Design review of a minibinder against a Flavobacteriales SufE family protein

A helical tyrosine is the landmark of this site on the target, a SufE family protein from a Flavobacteriales bacterium. Hydrophobic side chains lie beside it, with glutamine, histidine, arginine and several acidic residues around them. The binder is a helical miniprotein of 83 residues. Every structure and every effect on binding described here comes from computational prediction, and none has been measured.

Target sequence: MTANKTIAQAQQEVVDEFALFSDWQDRYEHLIELGKDLPLIAPEKKTEENIVRGCQSRVWLNAEQKNGLVHFTADSDAMITKGLIALLVRVLNDRTPQEILETPLTFIDTIGLREHLSPNRSNGLSAMMDQMKRYALAYSGGGGGPPPPRPPPPPPAPPPPPPPQS

Starting binder sequence: NKHFSKKEVRDIIRDFLDEYFNIIDALIAKKPEDWAGELEKLRALIRRLENVIRENRARFTPKDLALLEKALRMFKEALREFQ

Predicted starting complex, target first:
């Protein structure tokens, strides 16, 4: 086992990193850079069954349980969404199912992430979080059983307001 | 006389950045011979941000204006890189 950092500590690291940037344009660029470090899902696992429902951009998410820890891999065809799942994976990867289920992801509110995402991206973030918790729930019986059935997709997000016109 | 609120400026920048990254994702997904439509969307986005800045300059604080101009520079750099 190489996990020597709690979910709470991993969240605080993210808070500290994002605090280094003076505006959200720089934070978006950091988010995109984090996407480059994402543990990539194997190409053969980029299947319809592994698509996260409720994201407008395409997100694949896979989980395995190894030595009692949940290991996530993922990918996305949109750079901001790829950064979002990379951020979630960084905090939640290689944790016990119980740790994942019990620990609130307060860093999201602390860095103001939802306020700076369009409604579609914010809904996608919630869908990705929910799916990771469903994997953790499936593994919380200690057996590595099959993942739970996927939920129905959420309703479509309302369209964003148009940008200001000249 | 009245400046945009902090929330209003945040929403303006957020909406421009959202559209920008959608355009960049589409450019990266396409071969260069298929970029023309997305590049025209990027040029239109640049013009719209220039118009917002020009028509509302007195309503932005200097700090908020610097944020909008930073976004504008980012969009123009991308246009140069994809042409």
């Amino acid at each position: 086992m190489t996990a020597n950092k709690t979910i709470a500590q991993a969240q605080q690291e993210v808070v500290d990193e994002f605090a280094l940037f003076s505006d959200w344009q720089d934070r978006y660029e950091h988010l995109i850079e984090l996407g480059k470090d994402l543990p990539l899902i194997a190409p053969e696992k980029k299947t319809e069954e592994n698509i996260v429902r409720g994201c407008q951009s395409r997100v694949w998410l896979n989980a395995e349980q190894k030595n009692g820890l949940v290991h996530f891999t993922a990918d996305s065809d949109a750079m901001i969404t790829k950064g979002l799942i990379a951020l979630l994976v960084r905090v939640l990867n290689d944790r016990t199912p119980q740790e994942i289920l019990e620990t609130p992801l307060t860093f999201i509110d602390t860095i103001g992430l939802r306020e700076h995402l369009s409604p579609n991206r914010s809904n996608g973030l919630s869908a990705m979080m929910d799916q990771m918790k469903r994997y953790a729930l499936a593994y919380s019986g200690g057996g590595g059983g099959p993942p739970p059935p996927r939920p129905p997709p959420p309703p479509p997000a309302p369209p964003p307001p148009p940008p200001p016109q000249s | 006389n009245k400046h945009f609120s902090k929330k209003e400026v945040r929403d303006i920048i957020r909406d421009f950045l959202d559209e920008y990254f959608n355009i960049i994702d589409a450019l990266i997904a396409k071969k260069p011979e298929d970029w023309a439509g997305e590049l025209e969307k990027l040029r239109a986005l640049i013009r719209r941000l220039e118009n917002v800045i020009r028509e509302n300059r007195a309503r932005f604080t200097p700090k908020d204006l610097a944020l909008l101009e930073k976004a504008l520079r980012m969009f123009k750099e991308a246009l140069r890189e994809f042409q």

In the starting design, the binder's first helix makes most of the interface. Its Leu17 lies against the target's Gln25 and Tyr28, while its Phe21 meets Tyr28, Ile32, Met79 and Ile80. The binder's Arg10 and Arg14 reach the target's stretch from Glu115 to Leu117, and its Asp18 and Asn22 engage the target's Arg121. From the third helix, Leu67, Lys70, Ala71 and Met74 gather around the target's Asp23, Gln25 and Asp26. Each mutant is made from the running best and compared with it.

Following V52F/N56Y, the complex is predicted to be more stable. Both substitutions are in the binder's second helix, near the end of the target's proline-rich tail. Val52 only grazes the target's Gln165 and Ser166, whereas Phe52 rests against Pro164. Asn56 has no lasting contact, and Tyr56 just brushes Gln165 and Ser166. Elsewhere, the binder's Leu67 gains a backbone hydrogen bond to the target's Gln25, and its Asn51 lets go of Ser166. Aromatic rings often pair well with proline, but neither substitution is tested alone, so neither can take the credit. The pair becomes the running best.

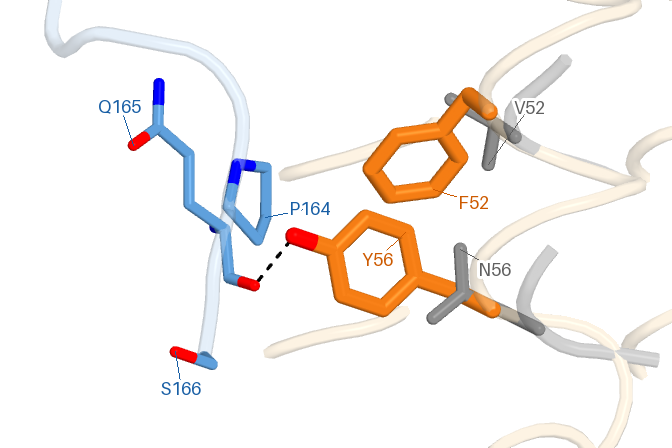
V52F/N56Y beside the target's Pro164, Gln165 and Ser166, with old side chains in gray, new ones in orange and target residues in blue. Each close-up shows one of several predicted models, with close polar atoms joined by dashes; the description keeps to bonds found in a majority of the models.

With F21L installed, the binder is expected to be far inferior. Phe21, in the first helix, spans the target's hydrophobic patch of Tyr28, Ile32, Met79 and Ile80. The leucine mutant cannot be placed reliably on the target, so its contacts are unknown. Leucine is also hydrophobic, which suggests that the patch needs the size and flat face of the ring. Phe21 stays.

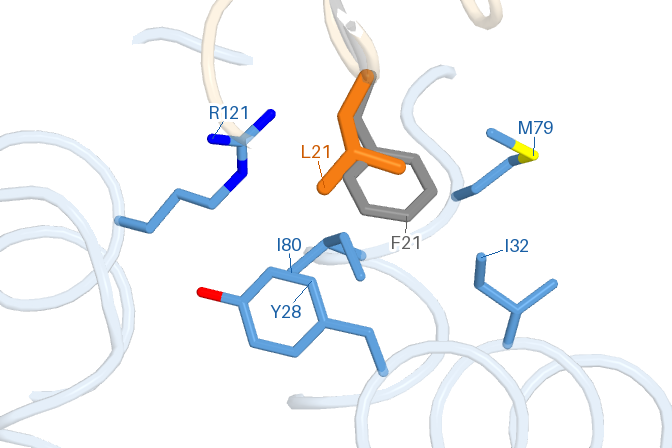
F21L with the target's Tyr28, Ile32, Met79, Ile80 and Arg121.

The modelled interaction between the target and the D18Y variant suffers badly. The binder's Asp18 sits against the target's Ser118, hydrogen bonds to it and forms a salt bridge with Arg121. With tyrosine there, the binder adopts a different pose, in which Tyr18 hydrogen bonds to the target's Glu17. A bulky, neutral ring cannot supply the salt bridge, so the small carboxylate probably helps fix the helix in place. The substitution is dropped.

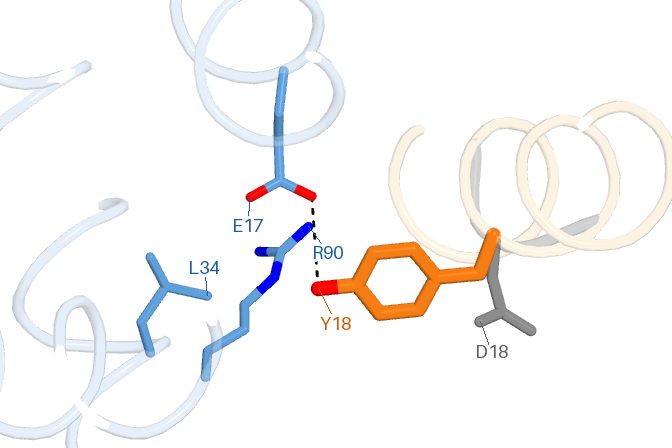
D18Y, with the old binder laid onto the new pose and the target's Glu17, Leu34 and Arg90 drawn.

Given I13H, predicted binding rises sharply. Ile13, in the first helix, makes only glancing contact with the target's Gln25, while His13 settles against it. The binder's Leu67 loses its backbone hydrogen bond to that same glutamine. A flat, polar imidazole plausibly suits the glutamine's amide better than a branched hydrocarbon does, although the change in contacts is modest for so large a gain. His13 joins the running best.

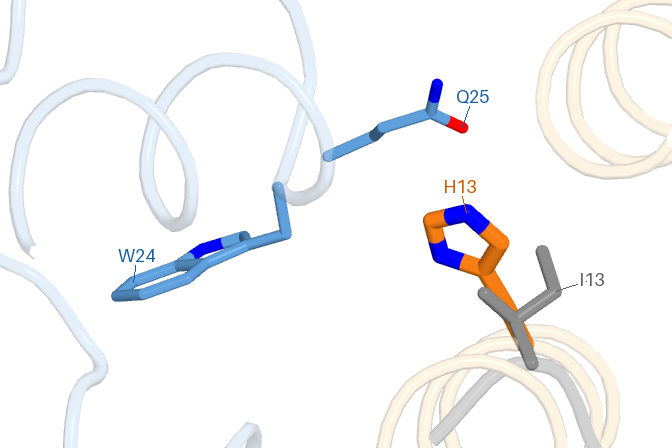
I13H next to the target's Trp24 and Gln25.

After N51D, the computed stability of the complex is about the same. Asn51, in the second helix, has already lost its contact with the target's Ser166, and aspartate finds no steady partner either. The binder's Asp18 no longer nestles against the target's Ser118, at no evident cost. The added charge seems to have nothing to act on, and Asn51 is retained.

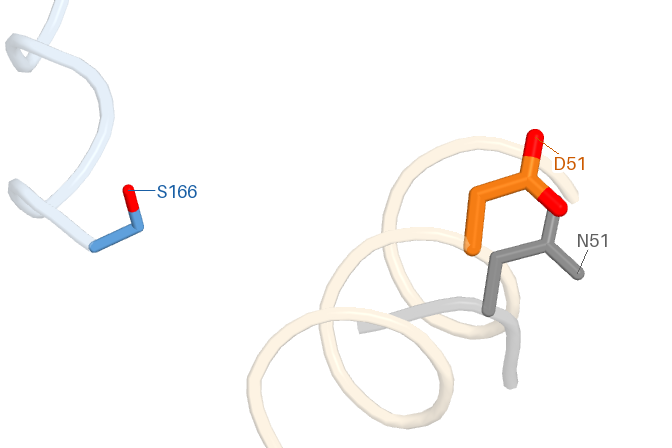
N51D and the target's Ser166.

With A44E in place, the binder is predicted to be roughly equivalent. Neither alanine nor glutamate at this second-helix position keeps any contact with the target, which probably explains the indifference. The binder's Asp18 again eases away from close contact with the target's Ser118. The running best is unchanged.

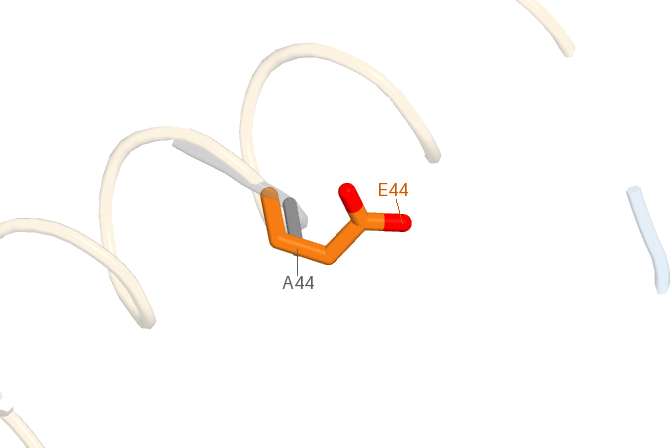
A44E, with no target residue close enough to be drawn.

The predicted interaction of the A71T variant with the target is essentially unaffected. Ala71, in the third helix, hydrogen bonds through its backbone to the target's Gln25. Threonine keeps that bond and adds one from its side chain, and the binder's Ile12 comes against the target's Pro164. There is evidently room for a small hydroxyl-bearing residue, but the new bond may do no more than replace one to water. Ala71 is kept.

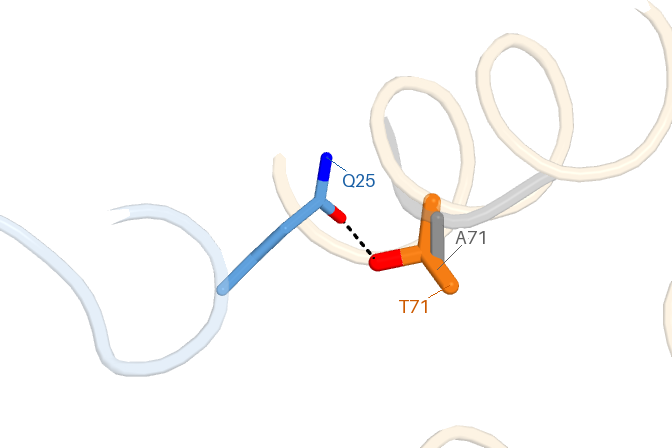
A71T beside the target's Gln25.

Given N22D, modelled binding drops. The binder's Asn22 hydrogen bonds to the target's Arg121, and aspartate turns this into a salt bridge. That looks like an improvement, so the contacts alone do not explain the loss. One possibility is that Asp18 already satisfies the arginine, and another carboxylate between the binder's Asp18 and Asp25 crowds negative charge along the helix. The neutral amide stays.

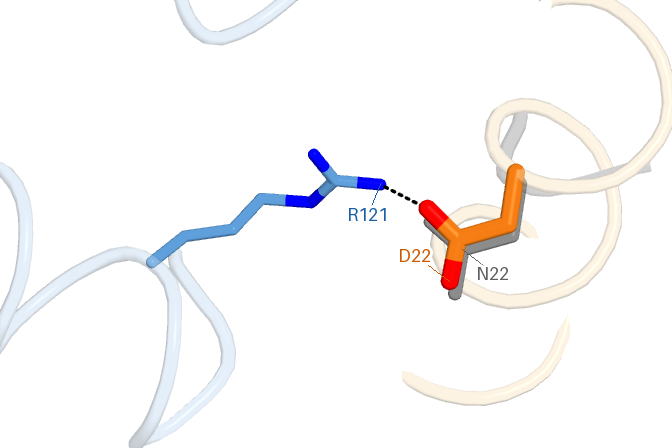
N22D with the target's Arg121.

Following L17F, the complex is computed to be more stable. Leucine and phenylalanine at this first-helix position both lie against the target's Gln25 and Tyr28, but the surroundings change. The binder's His13 now also reaches the target's Trp24, its Met74 reaches Glu29, and its Asp18 adds a backbone hydrogen bond with Arg121. Its Arg10 gives up a hydrogen bond to the backbone of Glu115. The larger ring probably fills the space beside Tyr28 better and seats the neighbouring residues more closely. Phe17 is carried forward.

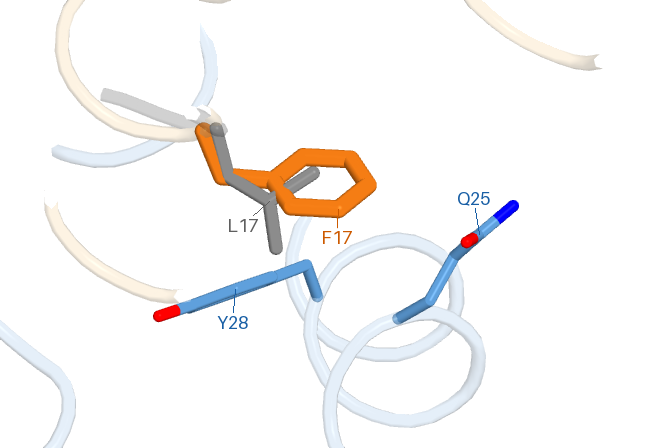
L17F against the target's Gln25 and Tyr28.

With R14N installed, the binder is predicted to be much inferior. The binder's Arg14 hydrogen bonds to the backbone of the target's Glu115 and lies along His116 and Leu117. Asparagine keeps the Glu115 and His116 contacts and adds a hydrogen bond to Tyr28, but no longer touches Leu117. The binder's His13 and Leu67 gain hydrogen bonds to the target's Gln25. Against that, His13 leaves Trp24, Phe21 leaves Ile32, and Asp18 loses its backbone bond with Arg121. The long arginine side chain appears to support a close fit that the extra hydrogen bonds cannot replace. Arg14 remains.

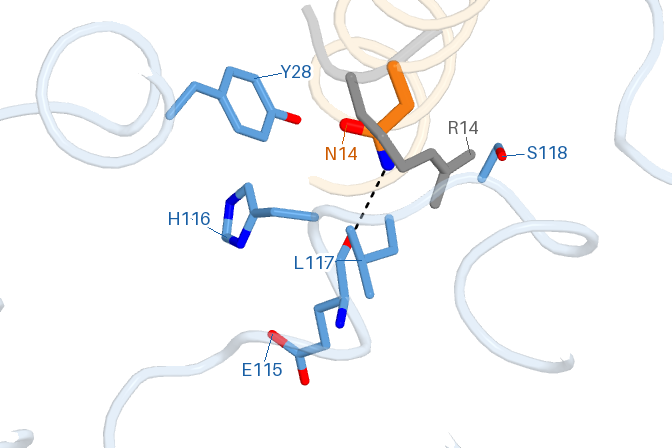
R14N among the target's Tyr28, Glu115, His116, Leu117 and Ser118.

The computed interaction between the target and the R10T variant is little changed. Arg10, a turn earlier in the same helix, touches the target's Glu115 and His116, while threonine reaches only His116. The binder's Asp18 also loses its backbone bond with the target's Arg121. Unlike Arg14, this arginine seems peripheral enough that its length and charge are dispensable. With nothing gained, it is left in place.

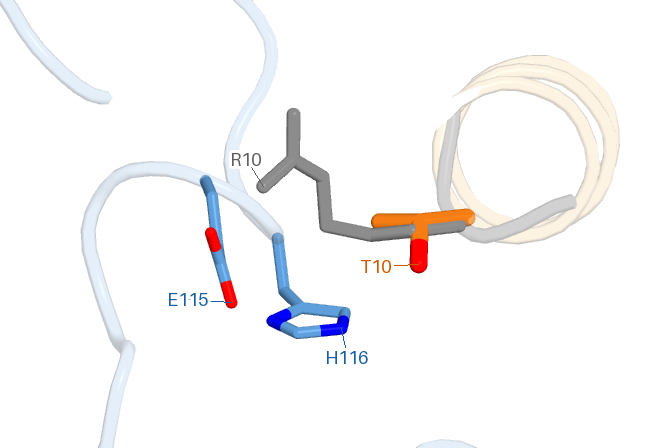
R10T near the target's Glu115 and His116.

Given F16I, predicted binding stays about level. Position 16 is in the first helix, but neither side chain holds a contact with the target. The binder's Phe21 regains contact with the target's Met79, and its Arg14 loses the hydrogen bond to the Glu115 backbone. Either hydrophobic residue appears adequate here, and Phe16 is kept.

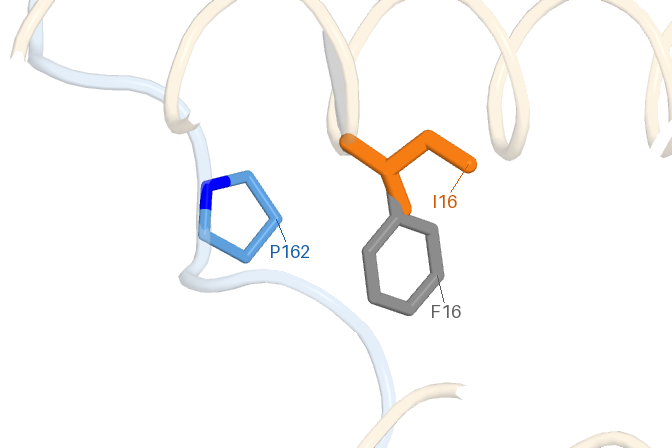
F16I and the target's Pro162.

Following F17Y, the complex is expected to be far less stable. Tyrosine preserves the contacts of the binder's Phe17 with the target's Gln25 and Tyr28 and adds a hydrogen bond to Gln25. The binder's Arg10 also bonds to the Glu115 backbone, and its Phe21 touches Met79. These gains do not account for the result. Since leucine and phenylalanine are both accommodated, the hydroxyl may be too polar or too long for this spot. The running best keeps Phe17.

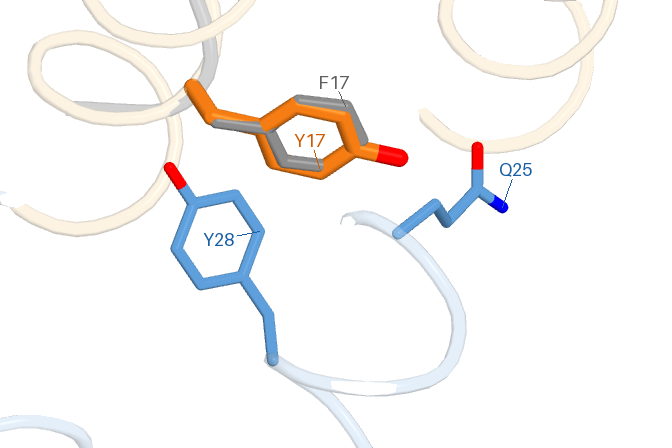
F17Y against the target's Gln25 and Tyr28.

With F17L/R47K installed, the binder is modelled as inferior. Position 47, in the second helix, has no lasting target contact as arginine or lysine. Leu17 still meets the target's Gln25 and Tyr28, and the binder's Phe21 picks up Met79. However, the contacts that arrived with Phe17 disappear: His13 with Trp24, Met74 with Glu29, and the backbone bond between Asp18 and Arg121. Because L17F alone is favorable, its reversal is the likely cause, though R47K is not tested separately. Neither substitution is adopted.

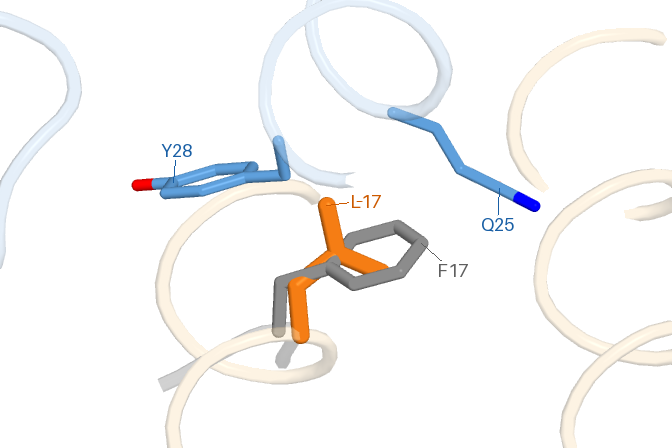
The F17L substitution of F17L/R47K, with the target's Gln25 and Tyr28.

The predicted interaction between the target and the A71K variant suffers severely. The backbone hydrogen bond from the binder's Ala71 to the target's Gln25 is lost, and lysine only skims that residue. The binder's His13 also parts from Gln25, its Arg14 loses the Glu115 bond while gaining contact with Ser118, and its Asp18 loses the backbone bond with Arg121. As alanine and threonine both fit, a long, charged side chain probably disturbs the close approach to Gln25. Ala71 stays.

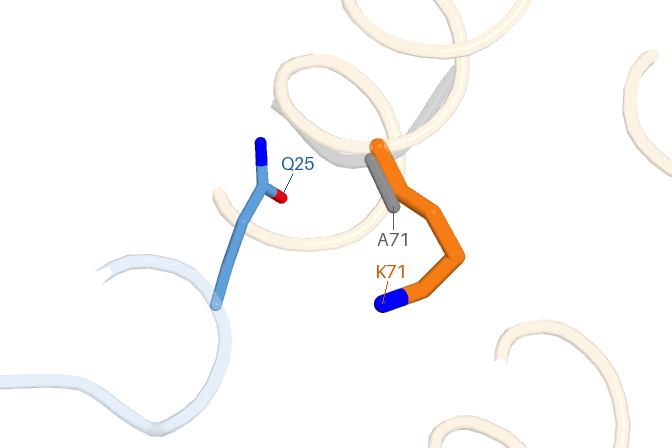
A71K beside the target's Gln25.

The best design overall carries I13H/L17F/V52F/N56Y. It is predicted to bind far better than the starting design, and its interface is modelled with confidence.

Final binder sequence: NKHFSKKEVRDIHRDFFDEYFNIIDALIAKKPEDWAGELEKLRALIRRLENFIREYRARFTPKDLALLEKALRMFKEALREFQ

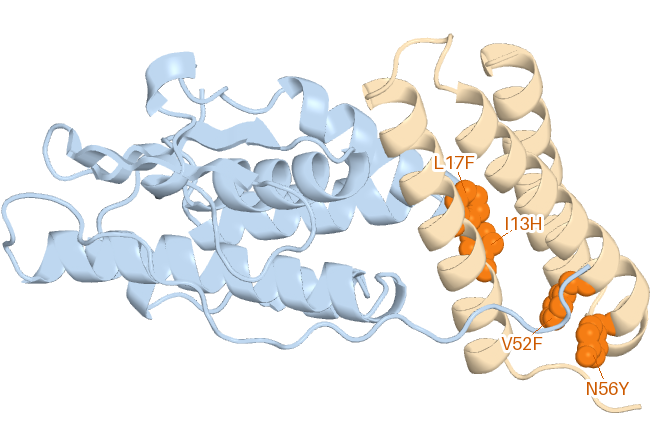
The whole final complex, with the target in pale blue, the binder in pale orange and the side chains that differ from the start as orange spheres.

The predictions favor a binder whose first helix covers the target's Tyr28 with phenylalanines at positions 17 and 21, the latter extending to Ile32 and Ile80. They favor histidine at 13 against the target's Trp24 and Gln25, and a long arginine at 14 along Glu115, His116 and Leu117. The target's Ser118 and Arg121 are best served by aspartate at 18, with a neutral asparagine at 22. In the third helix, position 71 should stay small so that its backbone can reach Gln25. The aromatic pair at 52 and 56 is favored as a unit, although neither holds a steady target contact in the final model. Positions 10, 16, 44 and 51 tolerate the substitutions tried.

The predictions argue against leucine in place of either interface phenylalanine, a hydroxyl on the ring at 17, a shortened side chain at 14, tyrosine at 18, an acid at 22 and lysine at 71. An added hydrogen bond or salt bridge is a poor guide on this surface, where the models tend to reward a close fit around the target's Gln25 and Tyr28.